# Substitutions in a minibinder against Archease

Target, Archease: MPYEYIEHTADLGFRVYGETLKELFESAIEAVMESMVERKGSSEKKEMEYSDIADTYEDLLVDLLSEIIFQVEVENKVFVDWNVEINDKRIDAQLVYEEFDPRIHNLKLEIKSVTYHNLKIRKEGKYYIAEIVCDI

Starting binder: QSYHFEEPLSADDIIRILRWARDEASPEEREEVFAGLREYIEASDDPPYRAWASNQLQDLMDYVEENQ

Folding the sequences together gives this model.
């Protein structure tokens, strides 16, 4: 056999914005969910809570998005609404989801992970900005 | 030579172990944790979990190697 396949990584990048850290984080959830799943309908809403503490806001963001990806890929949840509260490197989020149902949800893209490459939350004028790279 | 993980690890546990390996572990400790965590993940009989956890581990390993 003259060849073999090797593993390689493709990337997906977002630039997200918010006038507050709350808005920035919520924009990031939206970008991830719109990349992963298309909703064609609606079903029973369920809720879960998420909380975390980290040393940096970048770590809080990676942790949140990693949890979102886990719940979508492993637990078959489709997040449809979210409320993030950030206080002094603590995040508390209420997340609203539907159970995945192929009659009302189309899978668009699998995200493997949120990478640590070049992740920085910066402020430019009145906006917080982050550029997020995910492996697909 | 590697850490042995006997307790079930949640997604949060995986993420926190990897952050400790990034921020606190010596290079030798980091290699041991990566090897042990890989063995733990590969032993799982839950393919979606195994895929997710493997992706997290590989991403941090790549990051660490690129920043040495």
């Amino acid at each position: 056999m003259p060849y073999e396949y090797i593993e390689h990584t493709a990337d997906l990048g977002f630039r997200v914005y918010g006038e507050t850290l709350k808005e920035l984080f919520e924009s990031a959830i939206e970008a991830v969910m719109e990349s992963m799943v298309e909703r064609k309908g609606s079903s029973e809403k369920k809720e879960m809570e998420y909380s975390d503490i980290a040393d940096t806001y970048e770590d809080l963001l990676v942790d949140l998005l990693s949890e979102i990806i886990f719940q979508v890929e492993v637990e078959n949840k489709v997040f449809v609404d979210w409320n993030v509260e950030i206080n002094d490197k603590r995040i508390d989020a209420q997340l609203v989801y539907e159970e995945f149902d192929p009659r009302i949800h189309n899978l668009k893209l699998e995200i493997k992970s949120v990478t640590y490459h070049n992740l920085k939350i910066r402020k430019e004028g009145k906006y917080y900005i982050a550029e997020i790279v995910c492996d697909i | 030579q590697s850490y042995h993980f006997e307790e079930p690890l949640s997604a949060d546990d995986i993420i926190r172990i990897l952050r400790w390996a990034r921020d606190e572990a010596s290079p030798e400790e980091r290699e041991e944790v990566f090897a042990g965590l890989r063995e733990y993940i590969e032993a799982s009989d839950d393919p979606p979990y195994r895929a997710w956890a493997s992706n997290q581990l590989q991403d941090l390993m790549d990051y660490v190697e690129e920043n040495q």

All structures here are computed, and the effect of each substitution is predicted rather than measured.

## 1. D59->F

Binder D59 lies in helix 3 and has no assignable contacts, because the starting design cannot be placed reliably on the target. Phenylalanine here is predicted to diminish binding. The variant's placement is also uncertain, so contacts cannot explain the result. The starting design remains the parent, the best sequence so far.

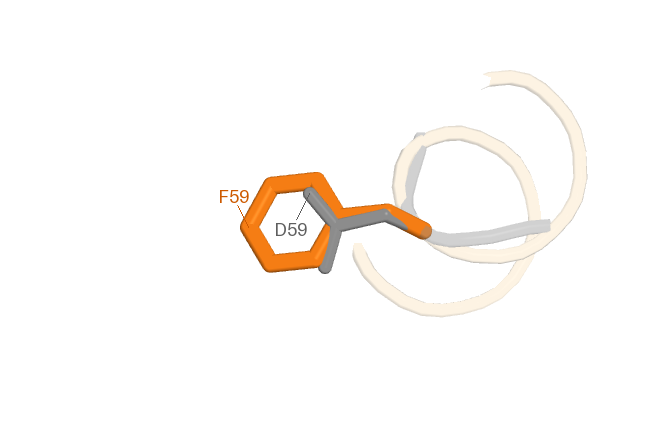
D59->F, with the old binder overlaid on the new pose: the old side chain is gray, the new one orange, and target residues, otherwise blue, are too distant to appear. Throughout, dashed lines are the polar contacts of just the one model drawn; the text follows the consensus of the predictions, so the two can differ.

## 2. P48->R

Binder P48, also in helix 3, likewise has no defined partners. Arginine is predicted to boost binding, and this variant becomes the parent. R48 rests against target V74 and hydrogen-bonds to target N76 and the E73 backbone. The gain may come from reaching this patch, from relieving the helix of a proline, or both.

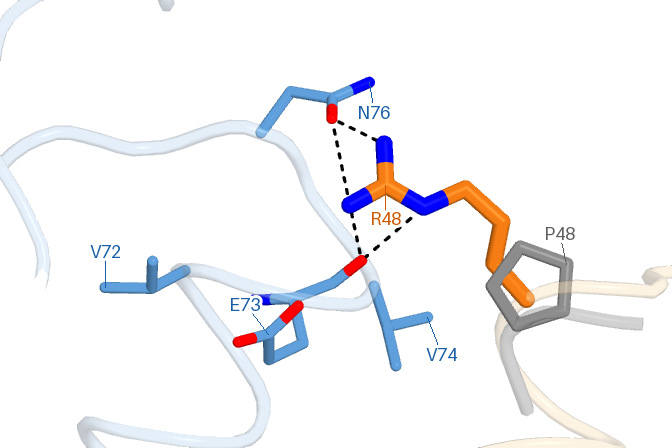
P48->R beside target V72, E73, V74 and N76.

## 3. D12->Q

In helix 1, binder D12 touches and hydrogen-bonds to target Y50, close to the target's acidic D52 and E67. The substitution is predicted to boost binding greatly and is carried forward. Q12 hydrogen-bonds to target D52 and the S51 backbone. A neutral amide probably removes charge repulsion while still offering polar contacts.

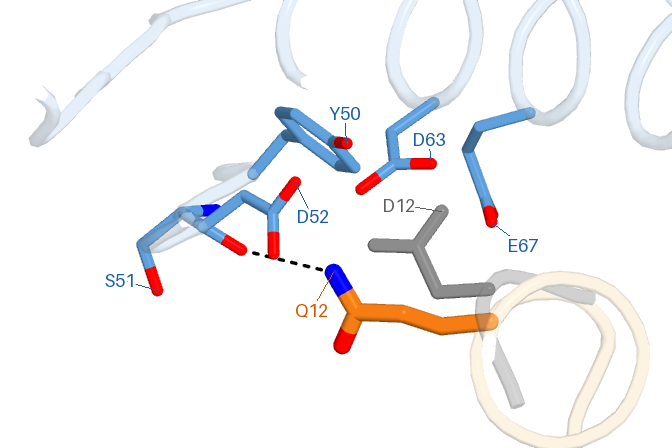
D12->Q among target Y50, S51, D52 and E67.

## 4. D59->N

Binder D59 now lies against target S113 and T115, near the negative charge of target D135. Asparagine is predicted to boost binding and joins the parent. N59 keeps the S113 contact and hydrogen-bonds to the target's V114 backbone. Elsewhere, binder W52 gains a hydrogen bond to the target's S66 backbone, while binder R19 loses one to target Y116. Relief of repulsion is again a likely contributor, although variant 1, on a different parent, suggests that not every neutral residue will do.

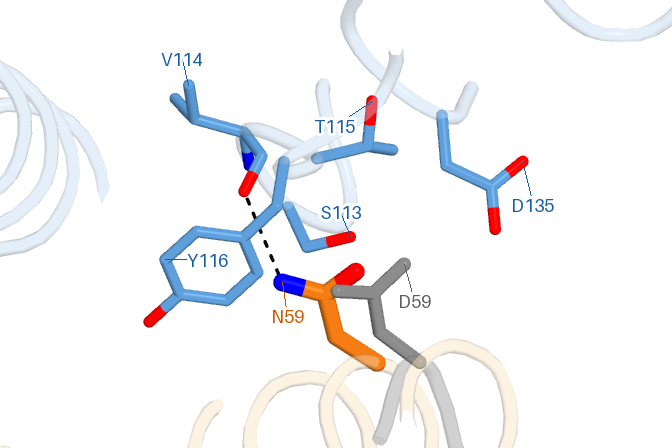
D59->N with target S113, V114, T115 and D135.

## 5. R48->F

Binder R48 contacts target V74 and hydrogen-bonds to E73 and N76. With phenylalanine, predicted binding is about the same, so the parent stands. F48 loses both hydrogen bonds but still meets V74, suggesting that nonpolar contact can serve here.

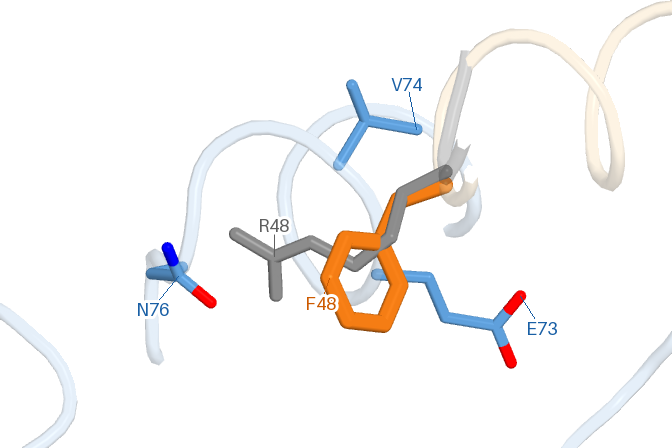
R48->F near target E73, V74 and N76.

## 6. R48->L

Leucine replaces the same arginine, which spans target E73, V74 and N76. Binding is predicted to be essentially unchanged, and R48 stays. L48 touches only V74. Three quite different side chains thus perform alike, which points to their shared V74 contact or the absence of proline as the benefit in variant 2.

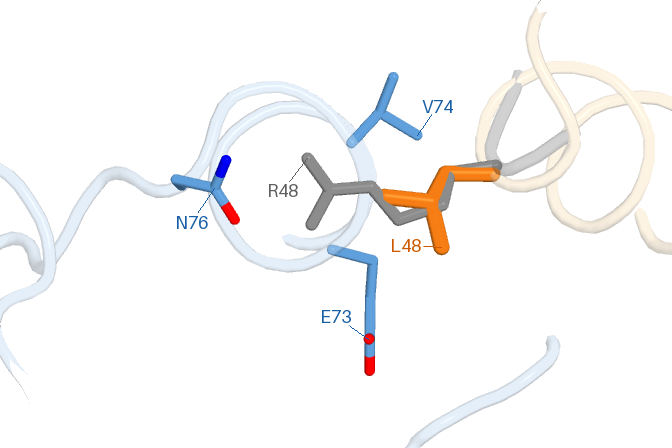
R48->L near target E73, V74 and N76.

## 7. Q56->I

Binder Q56, in helix 3, hydrogen-bonds to the backbone of target K112. Isoleucine is predicted to diminish binding and is set aside. I56 only grazes target S66, though binder N59 gains contact with target T115. A hydrocarbon side chain cannot replace the hydrogen bond, which probably accounts for the loss.

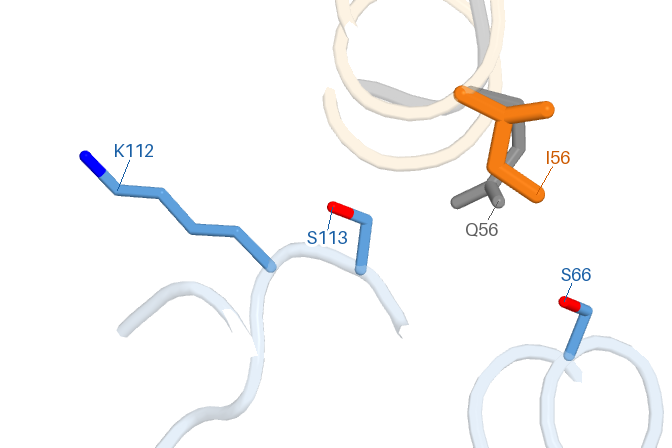
Q56->I with target S66, K112 and S113.

## 8. D46->N/L60->I

Binder D46, in a loop, brushes target V74, while L60 in helix 3 has no consistent target contact. Together the substitutions are predicted to boost binding, and both enter the parent. N46 still only brushes V74, and I60 finds no lasting partner. The contacts do not explain the gain, and neither substitution can be credited alone.

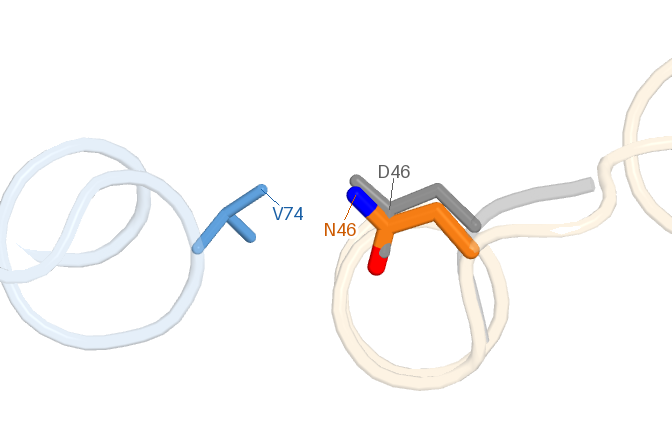
D46->N beside target V74.

## 9. R19->V

From helix 1, binder R19 forms a salt bridge with target D63. Valine leaves predicted binding roughly level and is not adopted. V19 makes only glancing contact with target D59 and Y116. The bridge may contribute little overall, as is common when water competes for charged groups.

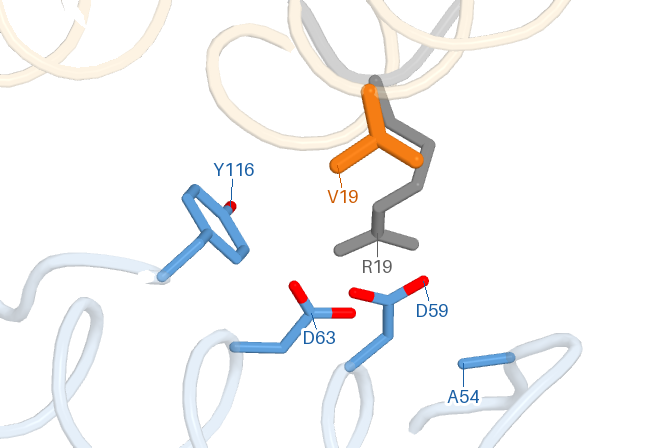
R19->V with target D59, D63 and Y116.

## 10. A11->S

Binder A11, in helix 1, sits against target F70. Little change in binding is predicted for serine, so alanine remains. S11 keeps the F70 contact and hydrogen-bonds to target E67, while binder R19 regains its bond to target Y116. These bonds may only repay the cost of stripping water from polar groups.

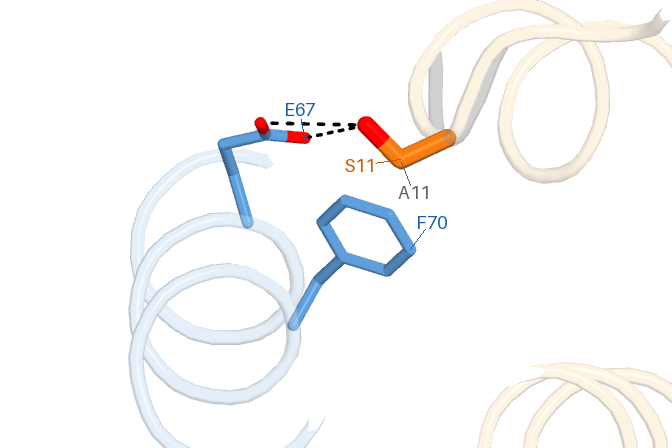
A11->S beside target E67 and F70.

## 11. W52->Q

Binder W52, in helix 3, nestles against target I69, F70 and V74 and hydrogen-bonds to the S66 backbone. Glutamine is predicted to diminish binding, and the parent keeps tryptophan. Q52 still touches F70 and V74 but loses I69 and S66. It bonds to the target's K112 backbone, while binder Q56 loses its own bond there. The smaller, polar side chain probably covers this hydrophobic patch less well.

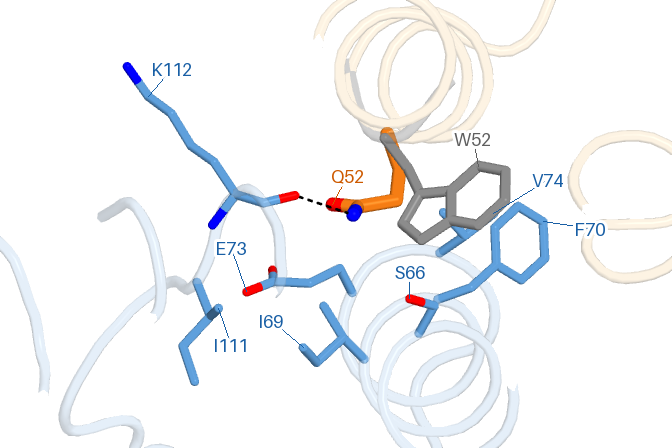
W52->Q among target S66, I69, F70, V74 and K112.

## 12. A43->S

Binder A43, in helix 2, has no persistent contact with the target. Serine is predicted to have little effect on binding and is not retained. S43 also lacks a target partner, which likely explains the tolerance.

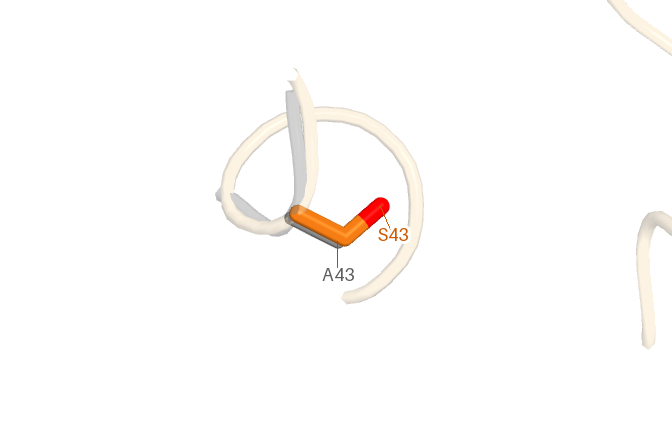
A43->S, with no target residue near enough to show.

## 13. W52->R

Arginine replaces the binder tryptophan that meets target S66, I69, F70 and V74. This variant is predicted to diminish binding sharply and is dropped. It can no longer be placed reliably, so no new contacts can be assigned. A plausible cause is the cost of putting a charge against the nonpolar surface that the indole ring covers in the parent.

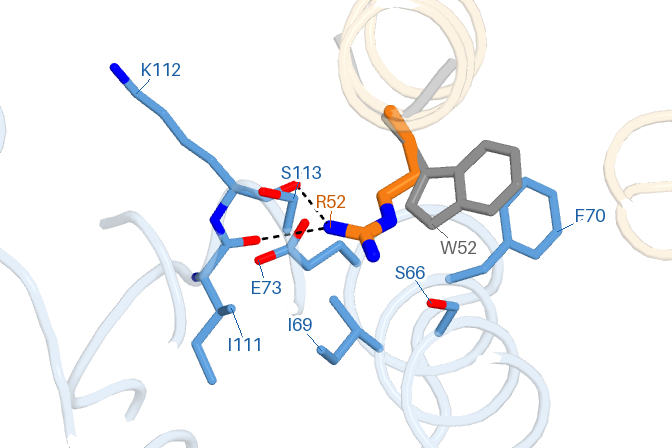
W52->R with target S66, I69, F70 and K112.

## 14. N59->M

Binder N59 touches target S113 and hydrogen-bonds to the V114 backbone. Predicted binding holds about steady with methionine, and N59 stays. M59 lies along target S113, T115 and Y116, and binder R19 and R22 gain hydrogen bonds to Y116. These contacts may offset the lost backbone bond, and methionine, like asparagine, brings no negative charge near target D135.

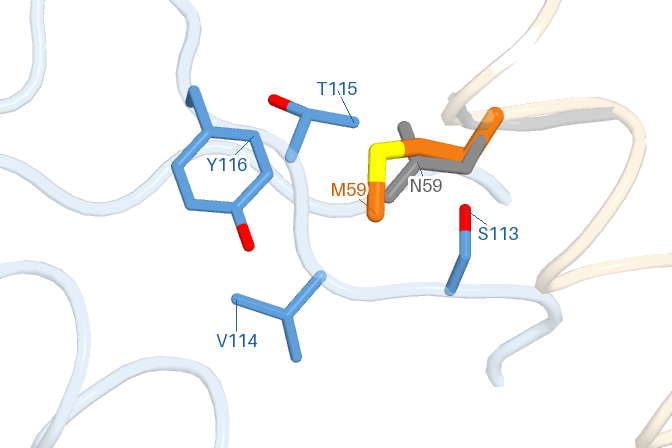
N59->M alongside target S113, V114, T115 and Y116.

## 15. Y49->Q

In helix 3, binder Y49 leans on target F70. The variant is predicted to bind about as well as the parent, which is kept. Q49 gives up F70 and only skims target V74. The tyrosine may be dispensable because binder A11 and W52 also cover F70.

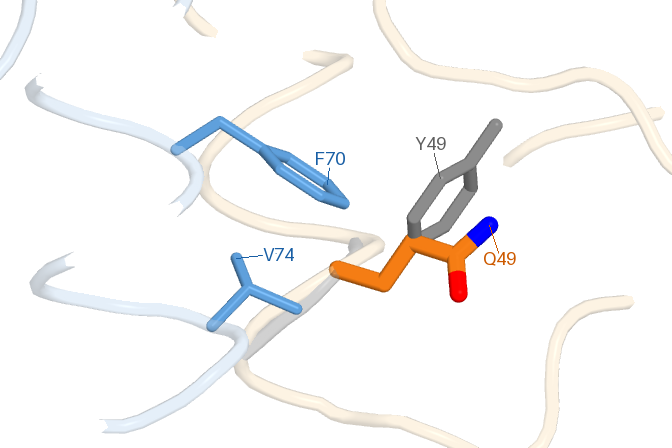
Y49->Q near target F70 and V74.

## 16. Q12->E/W52->Q

In the current parent, Q12 touches target Y50 and bonds to the S51 backbone, while W52 engages target S66, I69, F70 and V74. The pair is predicted to diminish binding greatly and is not carried forward. E12 trades those contacts for a backbone hydrogen bond with target E67. Q52 behaves as in variant 11, again at the expense of binder Q56's bond to target K112, and binder Y49 gains contact with target V74. The loss exceeds that of W52->Q alone, so E12 probably adds a penalty by returning negative charge to an acidic patch.

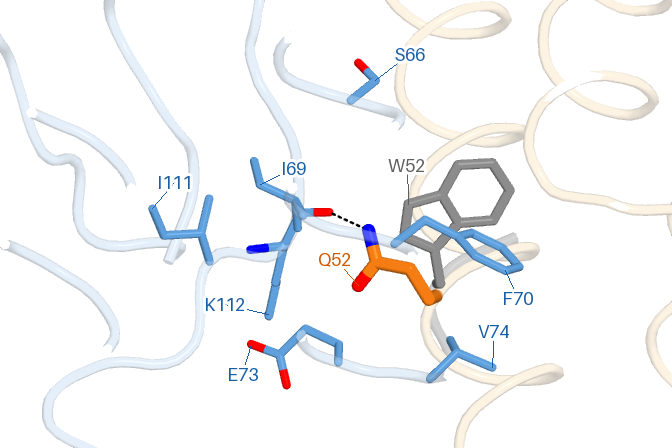
W52->Q with target S66, I69, F70, V74 and K112.

## What Archease wants from a binder

The best design is variant 8, which carries D12->Q/D46->N/P48->R/D59->N/L60->I. Relative to the start, this combination is predicted to boost binding greatly, and its interface is modelled with confidence.

Its sequence is: QSYHFEEPLSAQDIIRILRWARDEASPEEREEVFAGLREYIEASDNPRYRAWASNQLQNIMDYVEENQ

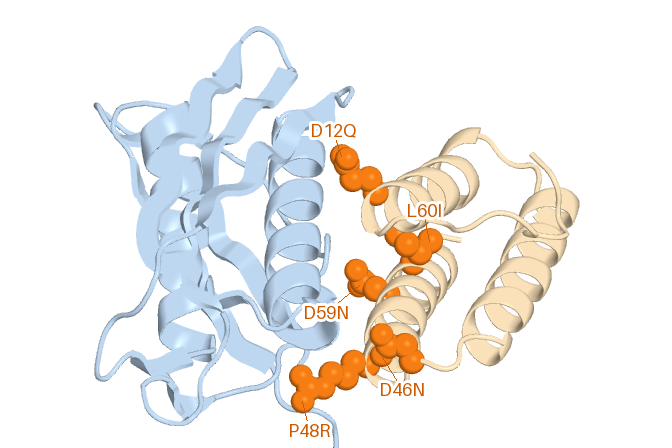
The final complex, with the target pale blue, the binder pale orange and side chains that differ from the start as orange spheres.

Binder helices 1 and 3 carry the interface. The predictions favor tryptophan at binder position 52, covering target I69, F70 and V74, and glutamine at 56, bonding to the target's K112 backbone. They also favor uncharged residues near two acidic sites: glutamine at 12, by target D52 and E67, and asparagine or methionine at 59, by target D135. Position 48 accepts arginine, phenylalanine or leucine against target V74. Binder N46 and I60 are supported only as a pair, and positions 11, 19, 43 and 49 each tolerate the one substitution tried.

The predictions disfavor acidic residues at binder positions 12 and 59, proline at 48, isoleucine at 56, and glutamine or especially arginine at 52. Phenylalanine at 59 is also disfavored, at least in the starting sequence.